Nanobody mutations against a DUF2199 domain-containing protein

The target is a DUF2199 domain-containing protein from Pseudomonadota, possibly a single domain of it: METNTGSVLDDPRWHTFNSQGFDCSCGERHVGLFAIHLHHPLGWQGGDDYAADTDLTLDGNFLSSNYCVLDGKFFALRARLPIQMRGAAPKSFMFTVWSSLDRMDFEAFTRDYREGTLNKNNKVRARLVNRVGGFPDSFNLMGTAFQDLDGGPPLLLVHGVQAGVNNEHPMIAEQRNGIGVDRMLELFAAYGHEMRVPVANSN

The starting nanobody, numbered sequentially along the chain, is: QVQLQESGGGLVQPGGSLRLSCAASGDISSFYLAGWYRQSPGKQRELVATIFYNGFTLHVYSVKGRFTISRENAKNAWYLQMNSLKPEDTGVYYCHAQDDDGVQSWGQGTQVTVSS

All structures and changes in binding described here are computational predictions, and none has been checked by measurement.

Compared with the starting nanobody, the mutant carrying D99T+V103Y in CDR3 shows a predicted gain in affinity. Thr99 keeps the backbone hydrogen bond that Asp99 makes to target Arg127, while Tyr103 rests against target Val161, which the smaller valine only grazes. Binder Asp100 also picks up a salt bridge to Arg125 and a backbone bond to Arg127. Either mutation could be responsible, and the pair becomes the working design.

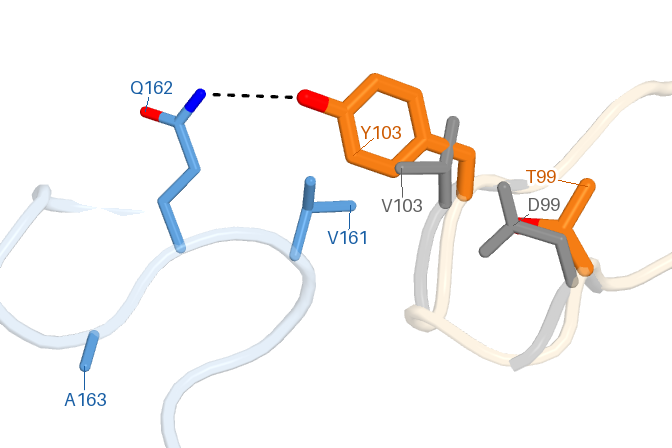
D99T+V103Y near target Val161, Gln162 and Ala163, with old side chains in gray, new ones in orange and target residues in blue. The close-ups each come from a single predicted structure, whose polar contacts are dashed; a bond that most other predictions lack is treated as absent in the text.

As for D101G, also in CDR3, the nanobody is predicted to bind about as well as before. In the working design Asp101 only brushes target Met142 and Val161, so there seems to be little to lose with its side chain. Glycine stays in faint contact with Met142, and the mutation is not kept.

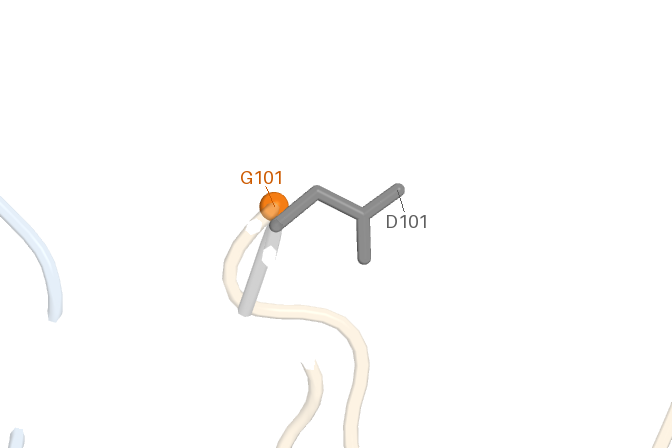
D101G, with no target residue near enough to be drawn.

Next is Y32I in CDR1, and the predicted call is sharply reduced binding. Tyr32 lies against target Arg127, whereas the isoleucine mutant cannot be placed reliably on the target. A flat ring can stack on arginine's guanidinium group, which a branched aliphatic side chain probably cannot imitate.

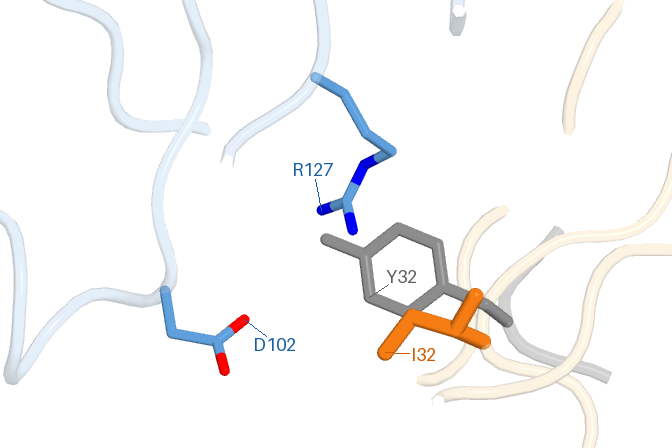
Y32I beside target Asp102 and Arg127.

For the Q98Y mutant, predicted binding deteriorates severely. Gln98 in CDR3 hydrogen-bonds to target Arg127 and the backbone of Asn140. Tyrosine yields no trustworthy model of the complex, so the likely explanation, a ring too bulky for this polar site, remains an inference.

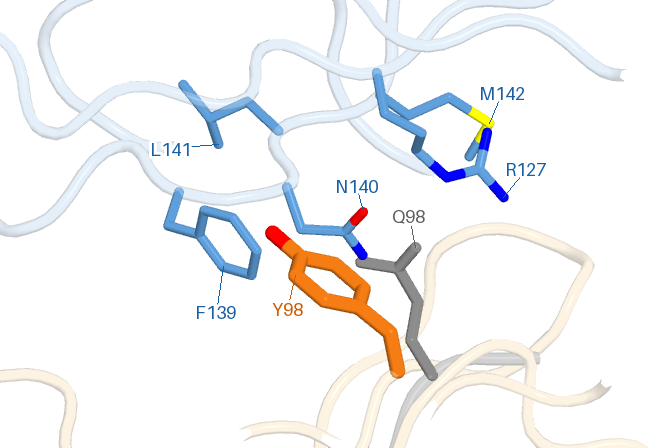
Q98Y among target Arg127, Phe139, Asn140 and Met142.

Relative to the working design, the nanobody carrying Y103P shows a predicted loss of affinity. Proline only skims target Val161 and Gln162, and binder Thr99 loses its backbone bond to Arg127, although Asn54 gains one to Lys73. Proline's restricted backbone may bend CDR3 out of its preferred shape.

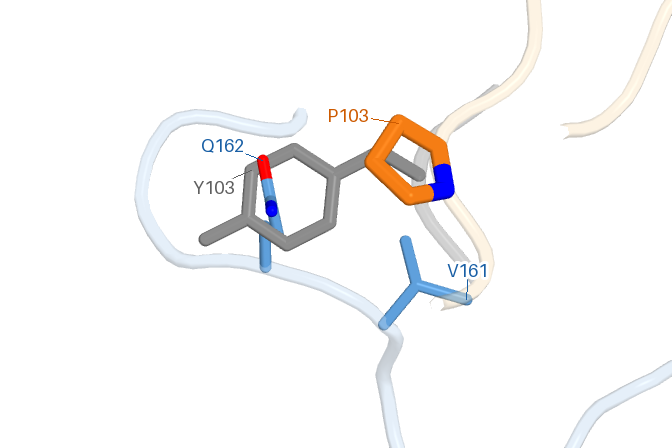
Y103P near target Val161 and Gln162.

With L58W in CDR2, the nanobody ends up binding much worse in the prediction. Tryptophan meets the same target residues as leucine, namely Leu42, Gly43 and Phe139, but framework Glu46 loses its salt bridge to target Arg131. The larger ring may wedge the partners apart at this largely hydrophobic patch.

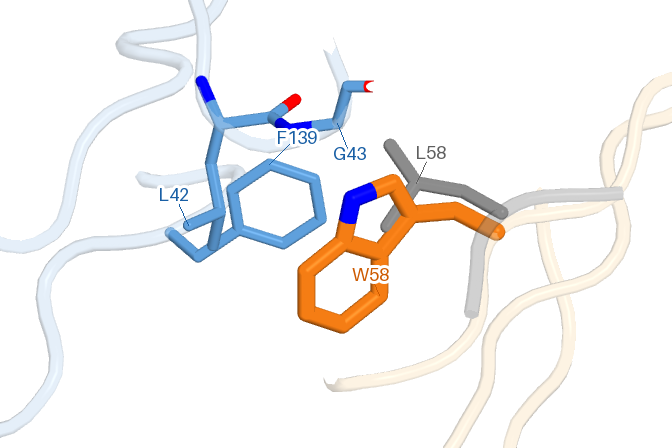
L58W against target Leu42, Gly43 and Phe139.

The predicted call on Y32F is reduced binding. Phenylalanine lies against target Arg127 just as tyrosine does, so the contacts do not explain the drop. The missing hydroxyl bonds to target Asp102 in the starting complex, though that bond is not evident in the working design.

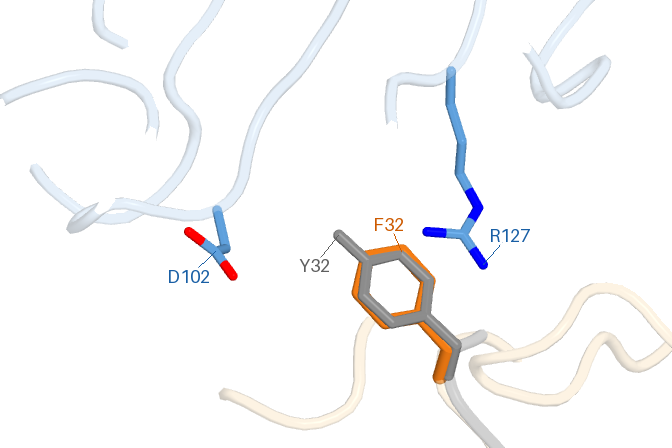
Y32F beside target Asp102 and Arg127.

For Y32H+F56L, binding is expected to deteriorate greatly. His32 stays against target Arg127 and adds a hydrogen bond to it. In CDR2, Phe56 spans target Leu70, Asp71, Lys73 and Phe74, but leucine reaches only Lys73 and Phe74, and binder Leu58 slips off Leu42. Thinner packing is a plausible cause, although the histidine may share the blame.

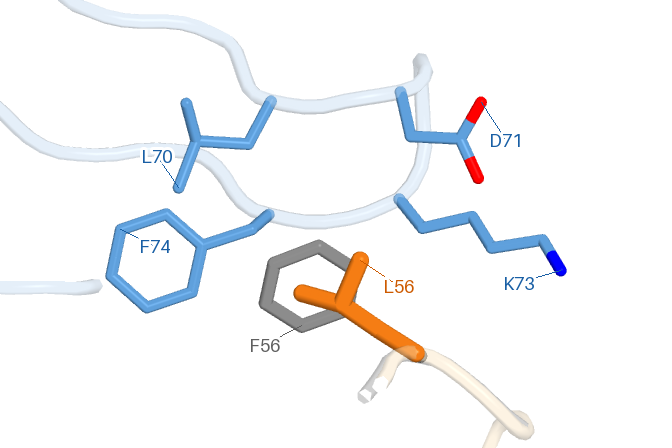
F56L, from the Y32H+F56L mutant, with target Leu70, Asp71, Lys73 and Phe74.

Set against the working design, the nanobody carrying Q104E in CDR3 shows a predicted gain in affinity. Neither glutamine nor glutamate holds a lasting contact with the target, so the effect appears indirect. Framework Leu47 gains backbone hydrogen bonds to target Arg131 and Asp137, and binder Tyr103 shifts from Val161 to Gln162. The added negative charge may suit a surface bearing several arginines. Q104E joins the working design.

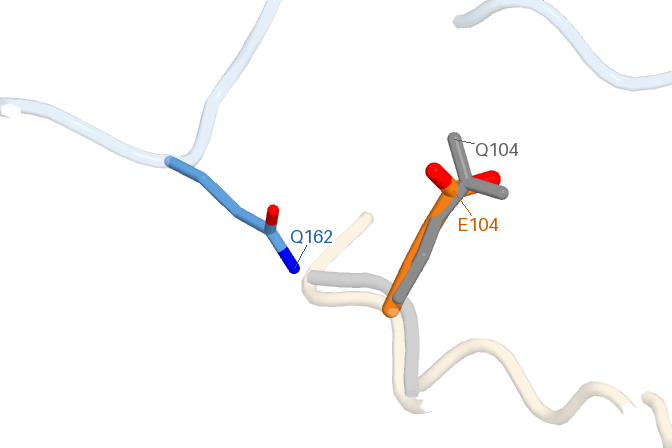
Q104E near target Gln162.

As for Q98S+D100A in CDR3, the nanobody is predicted to bind better. Ser98 hydrogen-bonds to target Asn140, giving up glutamine's bond to Arg127. Ala100 loses the salt bridge to Arg125 but keeps the backbone bonds to Arg125 and Arg127. Binder Asn54 gains a backbone bond to Lys73, and Tyr103 returns to Val161. Smaller side chains may let the loop settle more comfortably, though their separate effects are unknown. Both enter the working design.

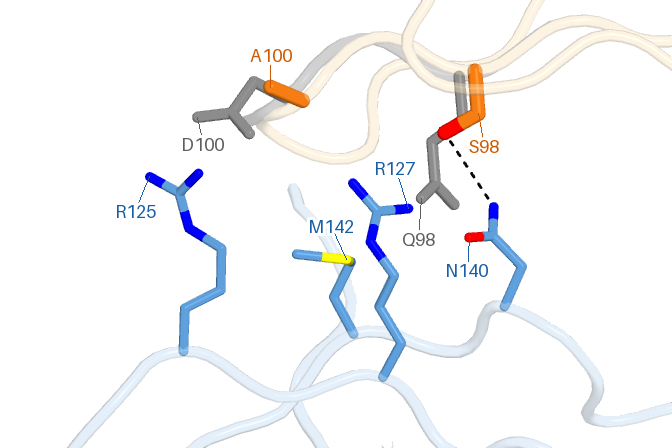
Q98S+D100A with target Arg125, Arg127, Asn140 and Met142.

For the reversion Y103V, the predicted call is no real change in binding. Valine makes only glancing contact with target Val161 and Val165, so tyrosine's closer fit to Val161 seems worth little in this background. This also suggests that the proline mutant suffers from something other than losing the ring. The working design keeps Tyr103.

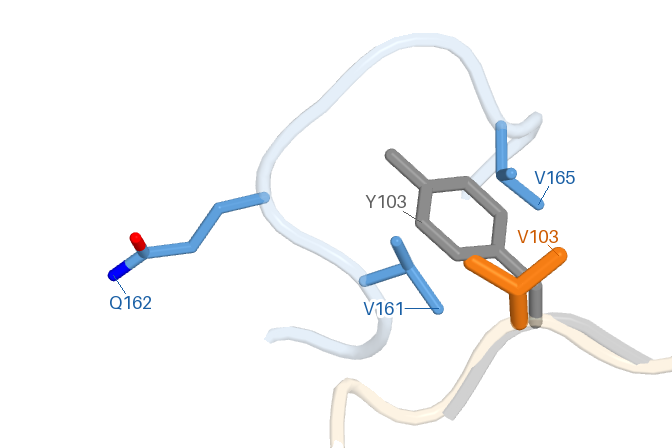
Y103V near target Val161, Gln162 and Val165.

For the L33Y+N54S mutant, modelled binding deteriorates sharply. In CDR1, Tyr33 presses on target Asn140, which leucine hardly reaches, and binder Ser98 loses its bond to that residue. In CDR2, Ser54 still bonds to the backbone of target Lys73 but lacks asparagine's packing and the bond from its own backbone. Framework Glu46 and Val60 also lose their packing on Arg131 and Leu42. Crowding at 33, a looser hold at 54, or both could be responsible.

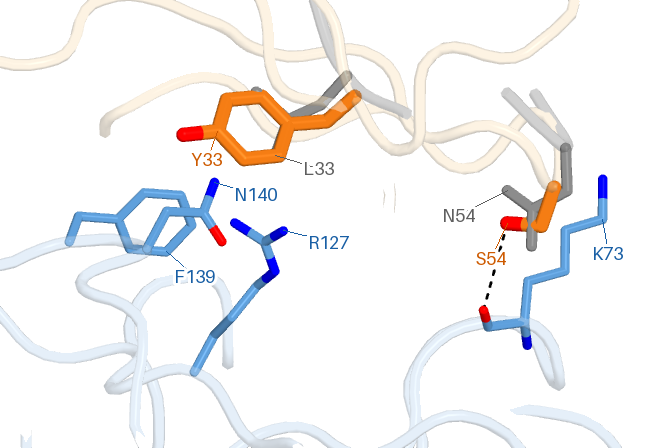
L33Y+N54S with target Lys73, Arg127, Phe139 and Asn140.

In comparison with the working design, the nanobody carrying F52I+A100Q shows a large predicted loss of affinity. Phe52 in CDR2 normally sits against target Phe74, while Ala100 holds Arg125 and Arg127 through its backbone. The mutant has no dependable binding geometry, and this pair alone cannot show which mutation is at fault.

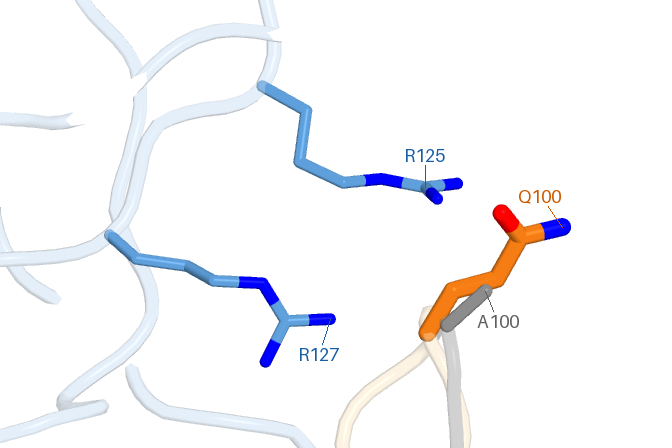
A100Q near target Arg125 and Arg127, with the F52I+A100Q mutant laid onto the working design's pose.

With F52I alone, the nanobody again ends up binding far worse in the prediction, with no convincing placement on the target. This mutation is enough to account for the preceding result, leaving the effect of A100Q unknown. Isoleucine is hydrophobic too, so the contact with target Phe74 probably depends on a ring's shape or reach.

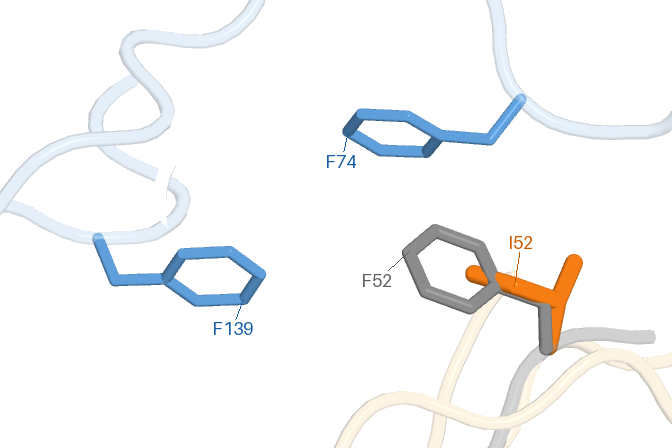
F52I near target Phe74 and Phe139, laid onto the working design's pose.

The predicted call on N54L is greatly reduced binding. Asn54 nestles against target Lys73 and hydrogen-bonds to it through both side chain and backbone, whereas the leucine mutant finds no reliable fit. Leucine is similar in size but has no polar group to offer the lysine's backbone, which is a likely reason.

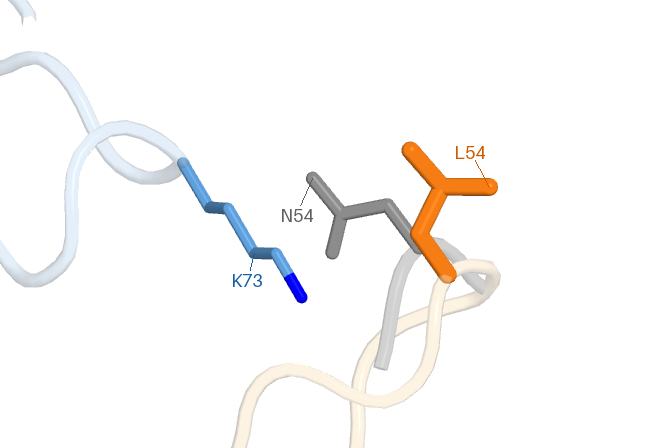
N54L near target Lys73, laid onto the working design's pose.

For the S98R mutant, binding is expected to deteriorate severely. Ser98 bonds to target Asn140, and with arginine the complex cannot be modelled with confidence. A long, positive side chain would probably crowd the site and repel target Arg127. Together with the tyrosine result, this points to limited room at position 98.

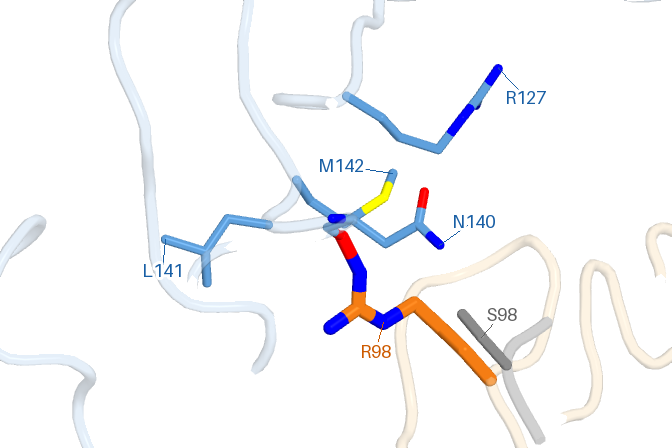
S98R among target Arg127, Asn140, Leu141 and Met142.

Compared with the working design, the nanobody carrying F52W+Y103N shows essentially no change in predicted affinity. Trp52 preserves the aromatic contact with target Phe74, while Asn103 only grazes Val161 and Ala163. Binder Leu33 gains contact with Arg127, but Phe56 leaves Asp71 and Ser98 loses its bond to Asn140. Both mutations look tolerable, though opposing effects could cancel, and neither is kept.

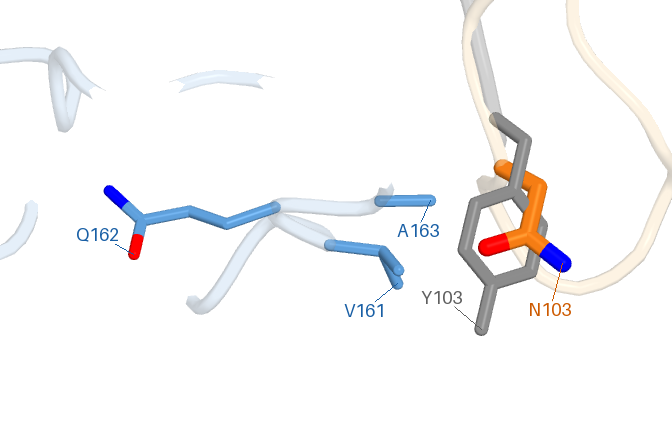
Y103N, from the F52W+Y103N mutant, near target Val161, Gln162 and Ala163.

The best design overall carries Q98S+D99T+D100A+V103Y+Q104E, all in CDR3. It has a confidently modelled interface and is predicted to bind far better than the starting nanobody.

Its sequence is: QVQLQESGGGLVQPGGSLRLSCAASGDISSFYLAGWYRQSPGKQRELVATIFYNGFTLHVYSVKGRFTISRENAKNAWYLQMNSLKPEDTGVYYCHASTADGYESWGQGTQVTVSS

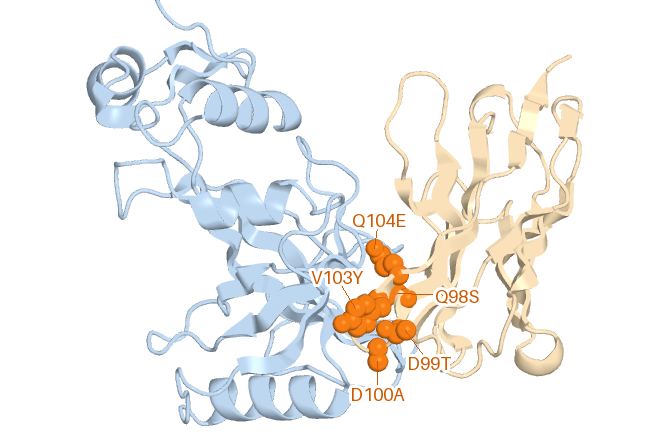
The final complex, with the target in pale blue, the nanobody in pale orange and side chains that differ from the start as orange spheres.

The predictions favor an aromatic CDR2 against the target strands bearing Leu70, Lys73 and Phe74. That means a ring at binder position 52, probably phenylalanine at 56, and asparagine at 54 to bond with Lys73. Leucine at 58 suits the patch of target Leu42, Gly43 and Phe139, while framework Glu46 and Leu47 hold the loop containing Arg131 and Asp137.

Around target Arg125, Arg127 and Asn140, the predictions favor tyrosine at binder position 32, a modest polar residue such as serine at 98, and backbone hydrogen bonds from 99 and 100. Glutamate at 104 helps without steady contact. Positions 101 and 103 appear more forgiving, even though in the final model Asp101 forms a salt bridge with Arg125 and Tyr103 meets Val161. The changes to avoid are isoleucine or phenylalanine at 32, isoleucine at 52, leucine at 54, tryptophan at 58, bulky or positive side chains at 98, and proline at 103.